Student: The target is succinate dehydrogenase from Alphaproteobacteria, possibly a single domain of it.

Target sequence: MPVSRTKSLLAIATLALSGCVAGESMMQETTRSLARTAVNGAANHYLPGVNVSPYTDCVINNAQTGELMQLAQYASAGANGATQAWPVVRTIASRPEATQCLIQSLSATDLLKVGGASL

Starting nanobody, numbered sequentially: QVQLQESGGGLVQAGGSLRLSCAASGRTSSIIPMGWFRQAPGKEREFVAAIRWSDGSTNYADSVKGRFTISRDNAKNTVYLQMNSLKPEDTAVYYCAALAKSGPTRGEGYWGQGTQVTVSS

Predicted structure:
Amino acid sequence: MPVSRTKSLLAIATLALSGCVAGESMMQETTRSLARTAVNGAANHYLPGVNVSPYTDCVINNAQTGELMQLAQYASAGANGATQAWPVVRTIASRPEATQCLIQSLSATDLLKVGGASL
Amino acid sequence: QVQLQESGGGLVQAGGSLRLSCAASGRTSSIIPMGWFRQAPGKEREFVAAIRWSDGSTNYADSVKGRFTISRDNAKNTVYLQMNSLKPEDTAVYYCAALAKSGPTRGEGYWGQGTQVTVSS
Repeated sequence: MPVSRTKSLLAIATLALSGCVAGESMMQETTRSLARTAVNGAANHYLPGVNVSPYTDCVINNAQTGELMQLAQYASAGANGATQAWPVVRTIASRPEATQCLIQSLSATDLLKVGGASL
Repeated sequence: QVQLQESGGGLVQAGGSLRLSCAASGRTSSIIPMGWFRQAPGKEREFVAAIRWSDGSTNYADSVKGRFTISRDNAKNTVYLQMNSLKPEDTAVYYCAALAKSGPTRGEGYWGQGTQVTVSS
């Protein structure tokens, strides 16, 4: 009677548990990654020449869960996605915590470009 | 609100120097950075230099590094652009710009009227 099949069943169970934990982490990372893509797209479109990475970090780190989900939905729409994402991005960026983040993280150049003097 | 007034533009020979001034008035306590942009005929407005009000840190466009220096006078709410080793390609209208905090929802950008700099060969 093959005893090796019993060891294989234990190995499968172990992989299944690891897969569930990895699945949750990938779901959270996928949502944040898509939201980040949407914010980068919107910022590149509406704030050309700005270093978008620190801008995007400030927006994502101050977004509500529902806003991250909204932004993730826009990530695949190209230029249409940027237009749809921009009002959500502006709402988040206008929050005191996000504004403070931007002031601390952006260069004087990028702050001039981001503010009402955006070109 | 903030008002910006440039001065110091003019005609200068290549290799020469000019100093531009931008005086800010109004609600100047809310200013975060100030800086300079320029626009040559037929070209897009481009960044030149900026200074952060809080700590005096500066940024420059690559085309002006080593030749232009931005500085500030806190007592006069004024920034300066010292332009040395001027080239014909520096010919442009120079605009002063500022970002001021306006409540939690917006920053407000302000521009001066511009001052012409012409560099002849």

Tutor: All structures and binding outcomes here are computed predictions, not measurements.

Student: The first trial changes the binder's Ile32 to Phe in CDR1 and Pro104 to Leu in CDR3. Ile32 rests on the target's Ile103, and Pro104 grazes its Pro96. How do you rate the pair?

Tutor: Most likely neutral, so the start remains the working design. Phe32 adds the target's Leu111, and Leu104 reaches its Thr99, Ile103, Leu111 and Val114. The extra contacts bring no predicted gain.

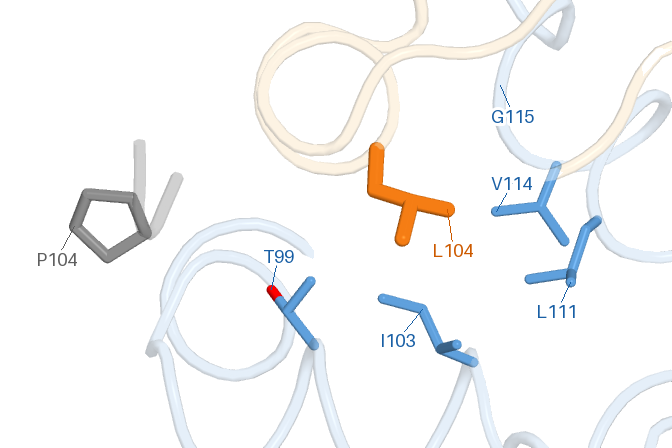
Pro104 to Leu, overlaid near the target's Thr99, Ile103, Leu111 and Val114, with the old side chain gray, the new orange and target residues blue. In every panel, a dashed line is a polar contact in that particular model; some don't hold up in repeat predictions, and the text doesn't count them.

Student: The binder's Gly109, in CDR3, has no steady contact. How does Gly109 to Leu change affinity?

Tutor: It is predicted to lower it. No reliable complex emerges, so contacts can't tell us why.

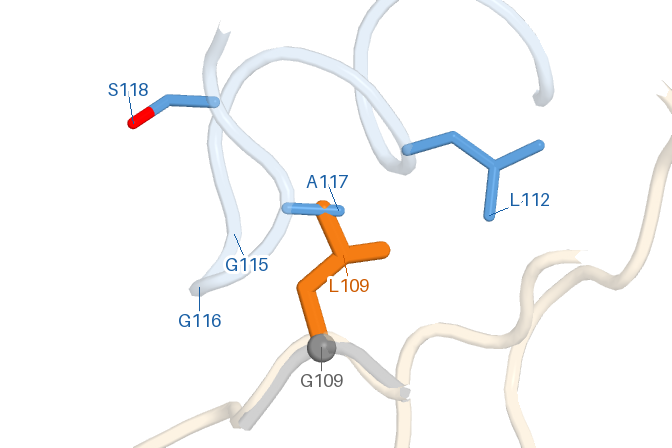
Gly109 to Leu, overlaid near the target's Leu112, Gly115 and Gly116.

Student: Take Lys101 to Ala with Gly109 to Gln, both at CDR3 positions without stable contacts. Does this variant or the working design bind more tightly?

Tutor: The working design, by prediction. The variant's placement is uncertain, and either mutation could be responsible.

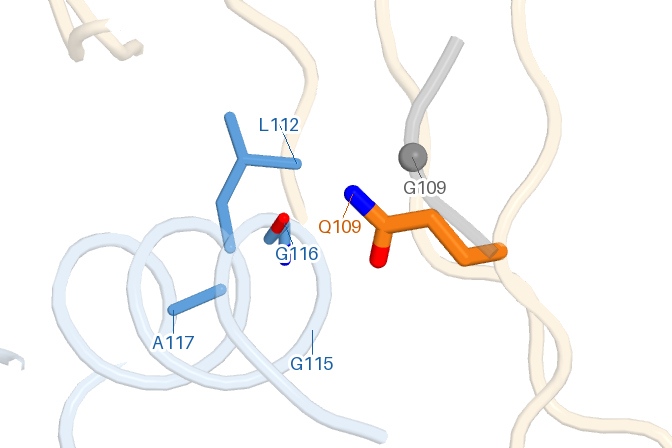
Gly109 to Gln beside the target's Leu112, Gly115 and Gly116.

Student: The binder's Ile51, in CDR2, brushes the target's Ala108, and its Leu99, in CDR3, packs against the target's Leu111. Is Ile51 to Phe with Leu99 to Ile an improvement?

Tutor: No, it's a predicted step backward, with no dependable binding arrangement. Branching nearer the backbone might spoil the fit against Leu111, or the phenylalanine might crowd the binder's own fold.

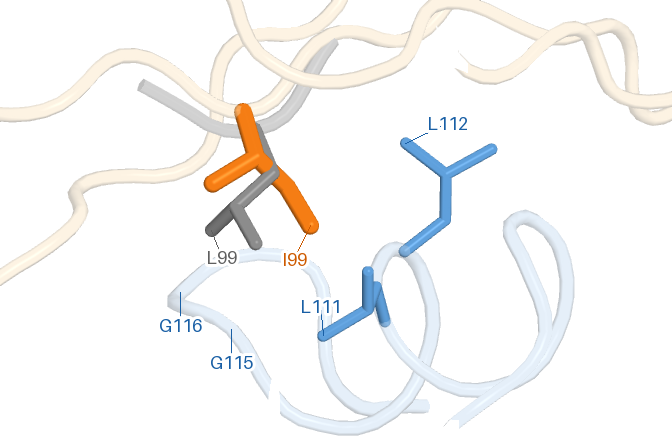
Leu99 to Ile, overlaid near the target's Leu111 and Leu112.

Student: Rate Asp55 to Ser with Pro104 to Gly. Asp55, in CDR2, makes no lasting contact, and Pro104 only skims the target's Pro96.

Tutor: Beneficial in the prediction, and this becomes the working design. Neither new residue holds on to the target, so contacts don't explain it. Glycine may let CDR3 settle differently, though removing the charge could also matter.

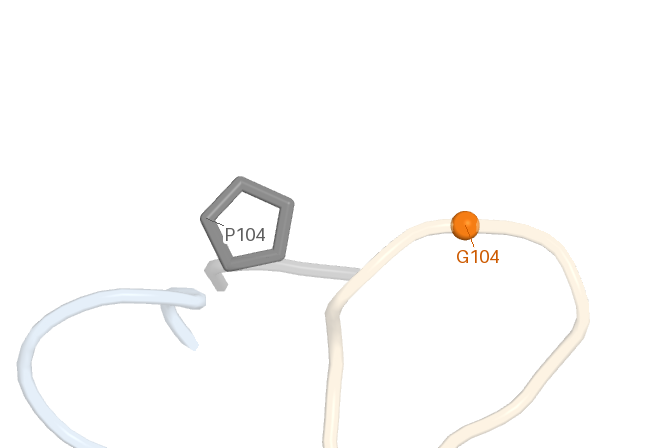
Pro104 to Gly, overlaid, with no target residue close enough to draw.

Student: The binder's Thr105, in CDR3, now lies against the target's Pro96. What does Thr105 to Ser do to affinity?

Tutor: It raises predicted affinity, and the mutation is kept. Serine still meets Pro96, so the threonine's methyl group seems dispensable, but the contacts don't show why losing it helps.

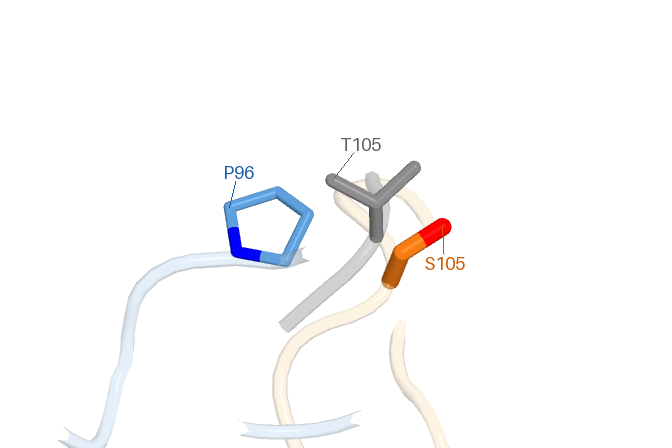
Thr105 to Ser beside the target's Pro96.

Student: The binder's Ala50, in CDR2, sits on the target's Ala108, and its Gly107, in CDR3, lightly touches the target's Thr99 and Leu119. Which binds more tightly, the working design or Ala50 to Ile with Gly107 to Val?

Tutor: The working design, by a wide predicted margin. The variant can't be placed reliably. Two alanines in contact suggest little room for isoleucine, though the valine may contribute.

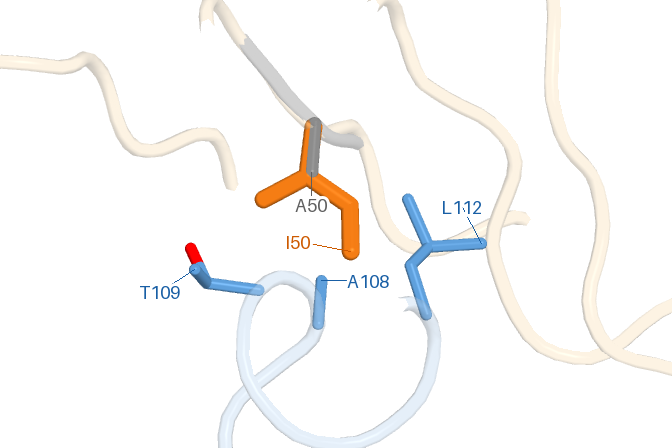
Ala50 to Ile, overlaid near the target's Ala108, Thr109 and Leu112.

Student: The binder's Arg106, in CDR3, leans on the target's Ser94. Is Arg106 to Glu an improvement?

Tutor: No, binding is expected to weaken. Glutamate only grazes Ser94 and the target's Thr99, and the binder's framework Trp111 loses the target's Gly116. The shorter, oppositely charged side chain may seat the loop less well.

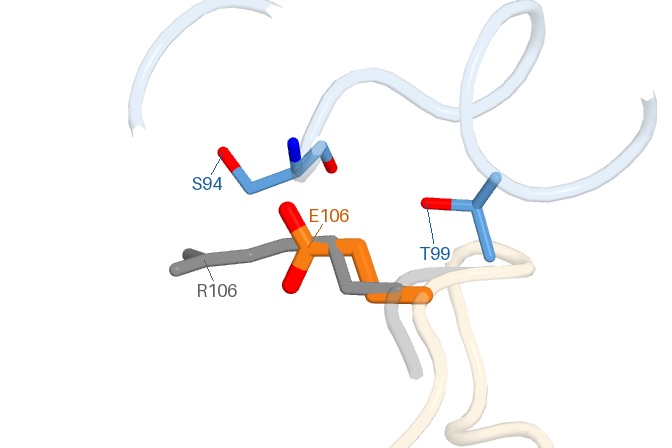
Arg106 to Glu beside the target's Ser94 and Thr99.

Student: Rate Lys101 to Leu with Gly107 to Leu. Lys101 now hydrogen-bonds to the target's Gln100 and contacts its Ile103, while Gly107 skims its Thr99 and Leu119.

Tutor: Most likely beneficial, and both are carried forward. Leu107 packs against Thr99 and Ile103, while Leu101 only brushes Thr99 and Gln100. The binder's Ser105 gains a backbone hydrogen bond to Thr99, and its Arg106 leaves the target's Ser94. Covering nonpolar helix surface plausibly outweighs the losses, though neither mutation is tested alone.

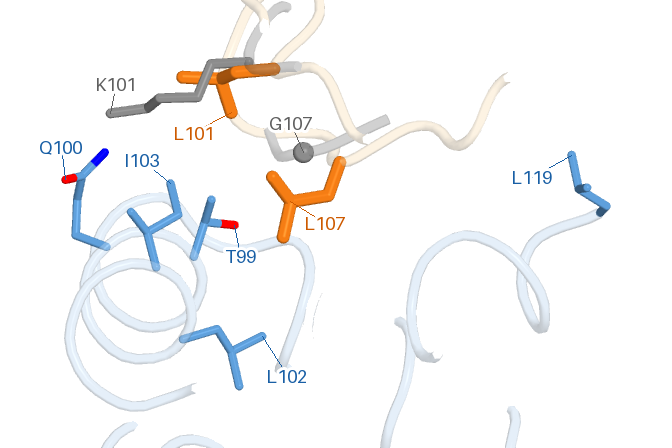
Gly107 to Leu and Lys101 to Leu near the target's Thr99, Gln100 and Ile103.

Student: The binder's Asn59, in CDR2, lightly touches the target's Ser107, Ala108 and Thr109, and Leu101 has those faint contacts. How does Asn59 to Ser with Leu101 to Asn change affinity?

Tutor: Predicted affinity falls, even though Ser59 hydrogen-bonds to Thr109 and Asn101 meets the target's Ile103. The binder's Arg106 also ends up near the target's Arg90, so repulsion may contribute, as may a polar amide against isoleucine.

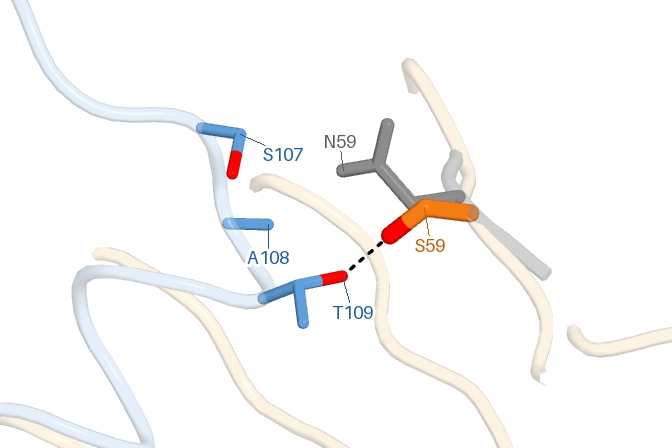
Asn59 to Ser beside the target's Ser107, Ala108 and Thr109.

Student: The binder's Leu107 covers the target's Thr99 and Ile103. Which binds more tightly, Leu107 to Asp or the working design?

Tutor: The working design is predicted to. Aspartate keeps no steady contact, probably because a short, charged side chain prefers water to this nonpolar patch. That supports a real role for the leucine.

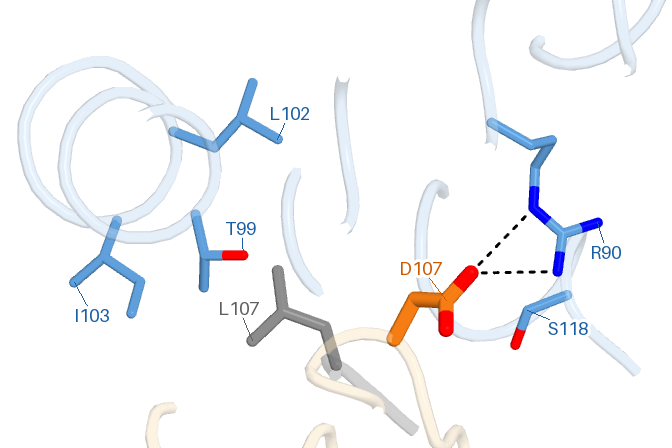
Leu107 to Asp near the target's Thr99, Leu102 and Ile103.

Student: Is Ala50 to Asn, at the contact with the target's Ala108, an improvement?

Tutor: No, it's a large predicted step backward, with no trustworthy complex. This mutation stands alone, so position 50 itself is sensitive. A larger, polar group probably doesn't fit this snug spot.

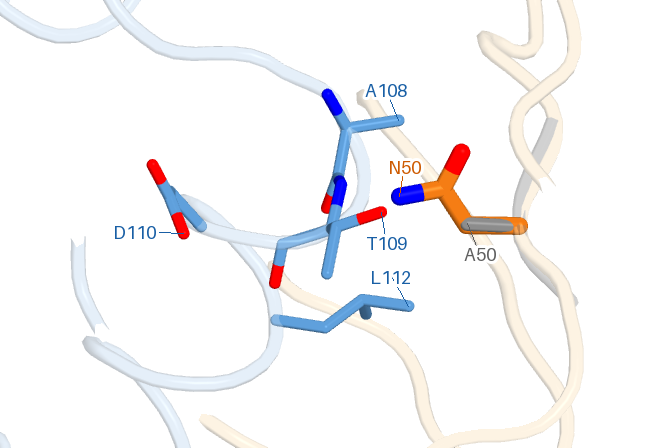
Ala50 to Asn, overlaid near the target's Ala108, Thr109 and Leu112.

Student: The binder's Ser105 touches the target's Pro96, hydrogen-bonds to its Ser94 backbone and bonds through its own backbone to Thr99. The binder's Gly109 grazes the target's Gly115 and Leu119. Rate Ser105 to Thr with Gly109 to Ser.

Tutor: Neutral in the prediction, so neither is kept. Thr105 loses only the Ser94 bond, while Ser109 packs against Gly115 and hydrogen-bonds to its backbone. The loss and gain may cancel.

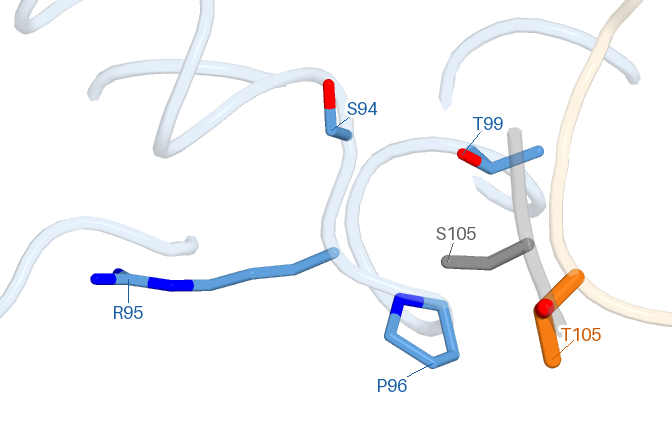
Ser105 to Thr near the target's Ser94, Pro96 and Thr99.

Student: How does Leu99 to Gly with Gly109 to Phe change affinity? Leu99 rests on the target's Leu111, and Gly109 is just within reach of its Gly115 and Leu119.

Tutor: Predicted affinity drops sharply. Phe109 reaches Leu111 and Gly115, but Gly99 merely brushes the target's Leu112. The binder's Leu101 takes up the target's Ile103 as Ile32 leaves it, and the Ser105 bond to the target's Thr99 disappears. Removing the leucine may leave a hollow the ring can't fill.

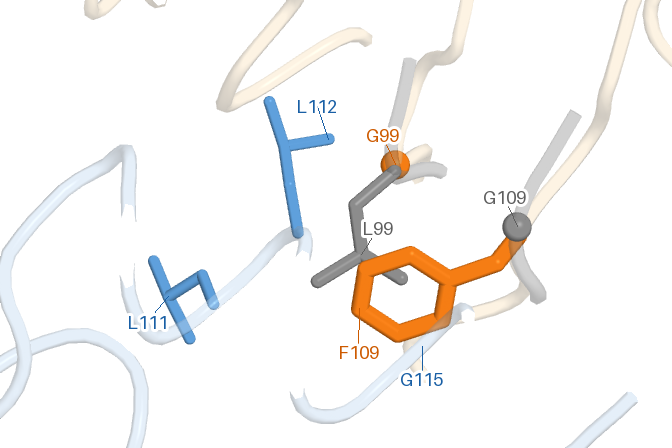
Gly109 to Phe and Leu99 to Gly near the target's Leu111, Leu112 and Gly115.

Student: Compare Ala50 to Phe plus Gly109 to Tyr with the working design, where Ala50 meets the target's Ala108 and Gly109 skims its Gly115 and Leu119. Which binds more tightly?

Tutor: The prediction strongly favors the working design. The variant finds no convincing position, and either ring could be too bulky.

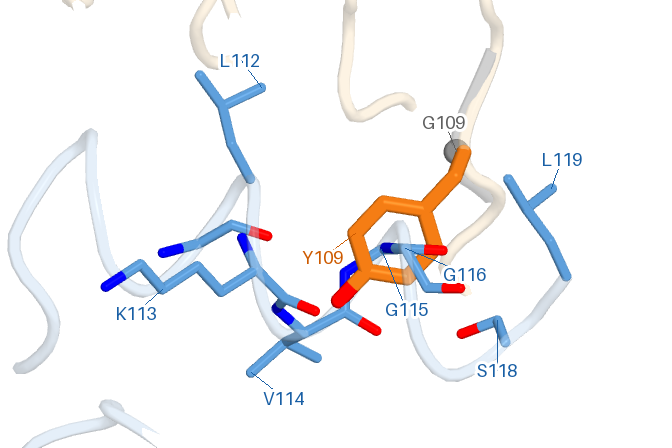
Gly109 to Tyr, overlaid near the target's Leu111, Gly115 and Leu119.

Student: The binder's Gly35, by CDR1, just touches the target's Leu112. Is Gly35 to Pro an improvement when paired with Ala50 to Ser, opposite the target's Ala108?

Tutor: No, predicted binding is far weaker, and the complex is uncertain. Proline could distort the binder's strand, so we can't tell whether serine alone would be tolerated.

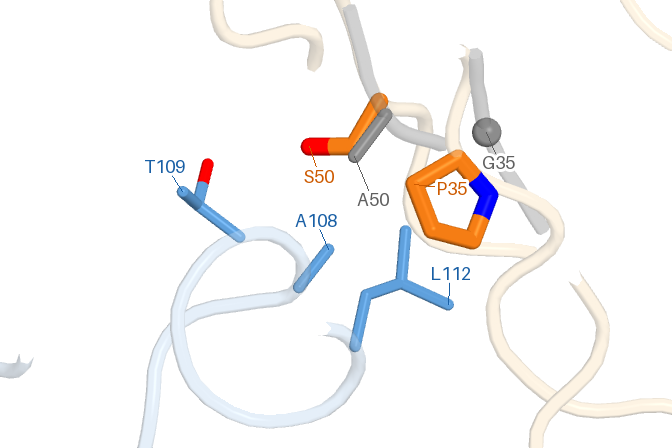
Ala50 to Ser and Gly35 to Pro, overlaid near the target's Ala108 and Leu112.

Student: Rate Gly35 to Ile with Ala50 to Tyr, at those same contacts.

Tutor: Most likely very harmful, with no credible modelled complex. Both add bulk where the target's helix approaches closely, which may push it away.

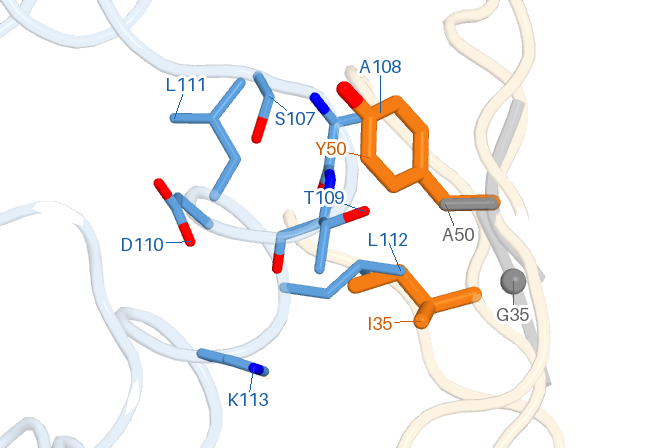
Ala50 to Tyr and Gly35 to Ile, overlaid near the target's Ala108, Thr109 and Leu112.

Student: What does Asn59 to Gly with Ser105 to Glu do to affinity? Asn59 grazes the target's Ser107 through Thr109, and Ser105 engages its Ser94, Pro96 and Thr99.

Tutor: It leaves predicted affinity about unchanged, so the working design stays. Gly59 only brushes Thr109, and Glu105 keeps Pro96 but loses both hydrogen bonds. New packing may compensate, including the binder's Ala50 on the target's Leu112 and its Leu101 on the target's Ile103.

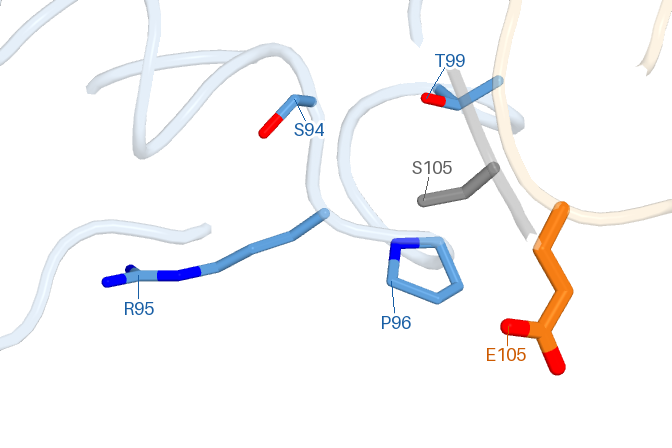
Ser105 to Glu near the target's Ser94, Pro96 and Thr99.

Student: The binder's Ser102, in CDR3, has no steady contact, and Gly109 still skims the target's Gly115 and Leu119. Which binds more tightly, the working design or Ser102 to Leu with Gly109 to Leu?

Tutor: The variant, by prediction, and both mutations are kept. Leu109 packs against Gly115, while Leu102 stays clear of the target. The binder's Asn59 gains a hydrogen bond to the target's Thr109 backbone and its Leu101 meets the target's Ile103, though its Phe37 loses the target's Lys113. Leu109 alone hurt the starting design, so its value probably depends on Leu102 or the earlier mutations.

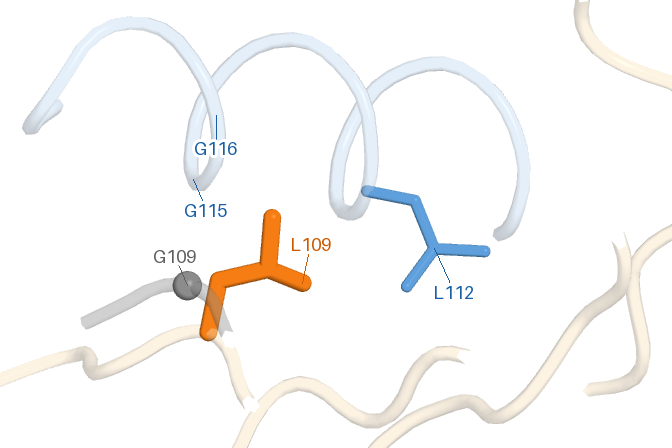
Gly109 to Leu beside the target's Leu112, Gly115 and Gly116.

Student: Which design is best overall?

Tutor: That last one, predicted to bind far better than the start. It carries Ser55, Leu101, Leu102, Gly104, Ser105, Leu107 and Leu109.

Final sequence: QVQLQESGGGLVQAGGSLRLSCAASGRTSSIIPMGWFRQAPGKEREFVAAIRWSSGSTNYADSVKGRFTISRDNAKNTVYLQMNSLKPEDTAVYYCAALALLGGSRLELYWGQGTQVTVSS

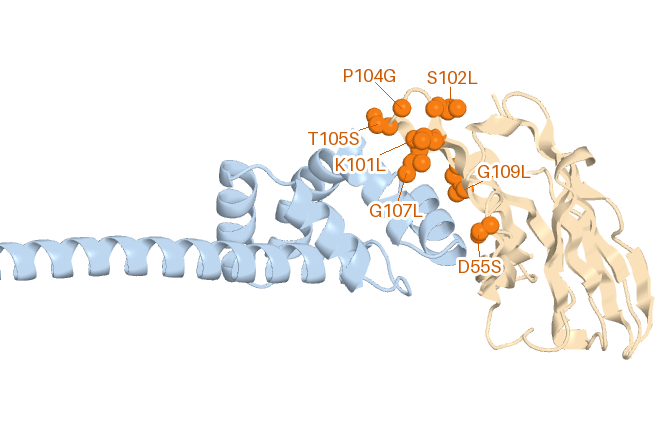
The final complex, target pale blue and binder pale orange, with side chains that differ from the start as orange spheres.

Student: What does this target want from a binder?

Tutor: The predictions favor nonpolar cover for its helices. The binder's Pro33, Phe37, Phe47, Ala50 and Leu99 cradle the target's Ala108, Thr109, Leu111, Leu112 and Lys113. Beside them, the binder's polar Arg52 hydrogen-bonds to the target's backbone at Ile103 and Leu106, and its Asn59, which seems more replaceable, does so at Ala108 and Thr109.

In CDR3, they favor leucine at 107 against the target's Thr99, Ile103 and Leu119, with leucine at 101 also on Ile103 and a small serine at 105 against its Pro96. Leucine at 109 suits the target's Gly115, but only in the later background.

They argue against acidic residues at binder positions 106 and 107 and, above all, against enlarging Ala50. Gly35 and Leu99 also look best left alone, although both were only changed in pairs.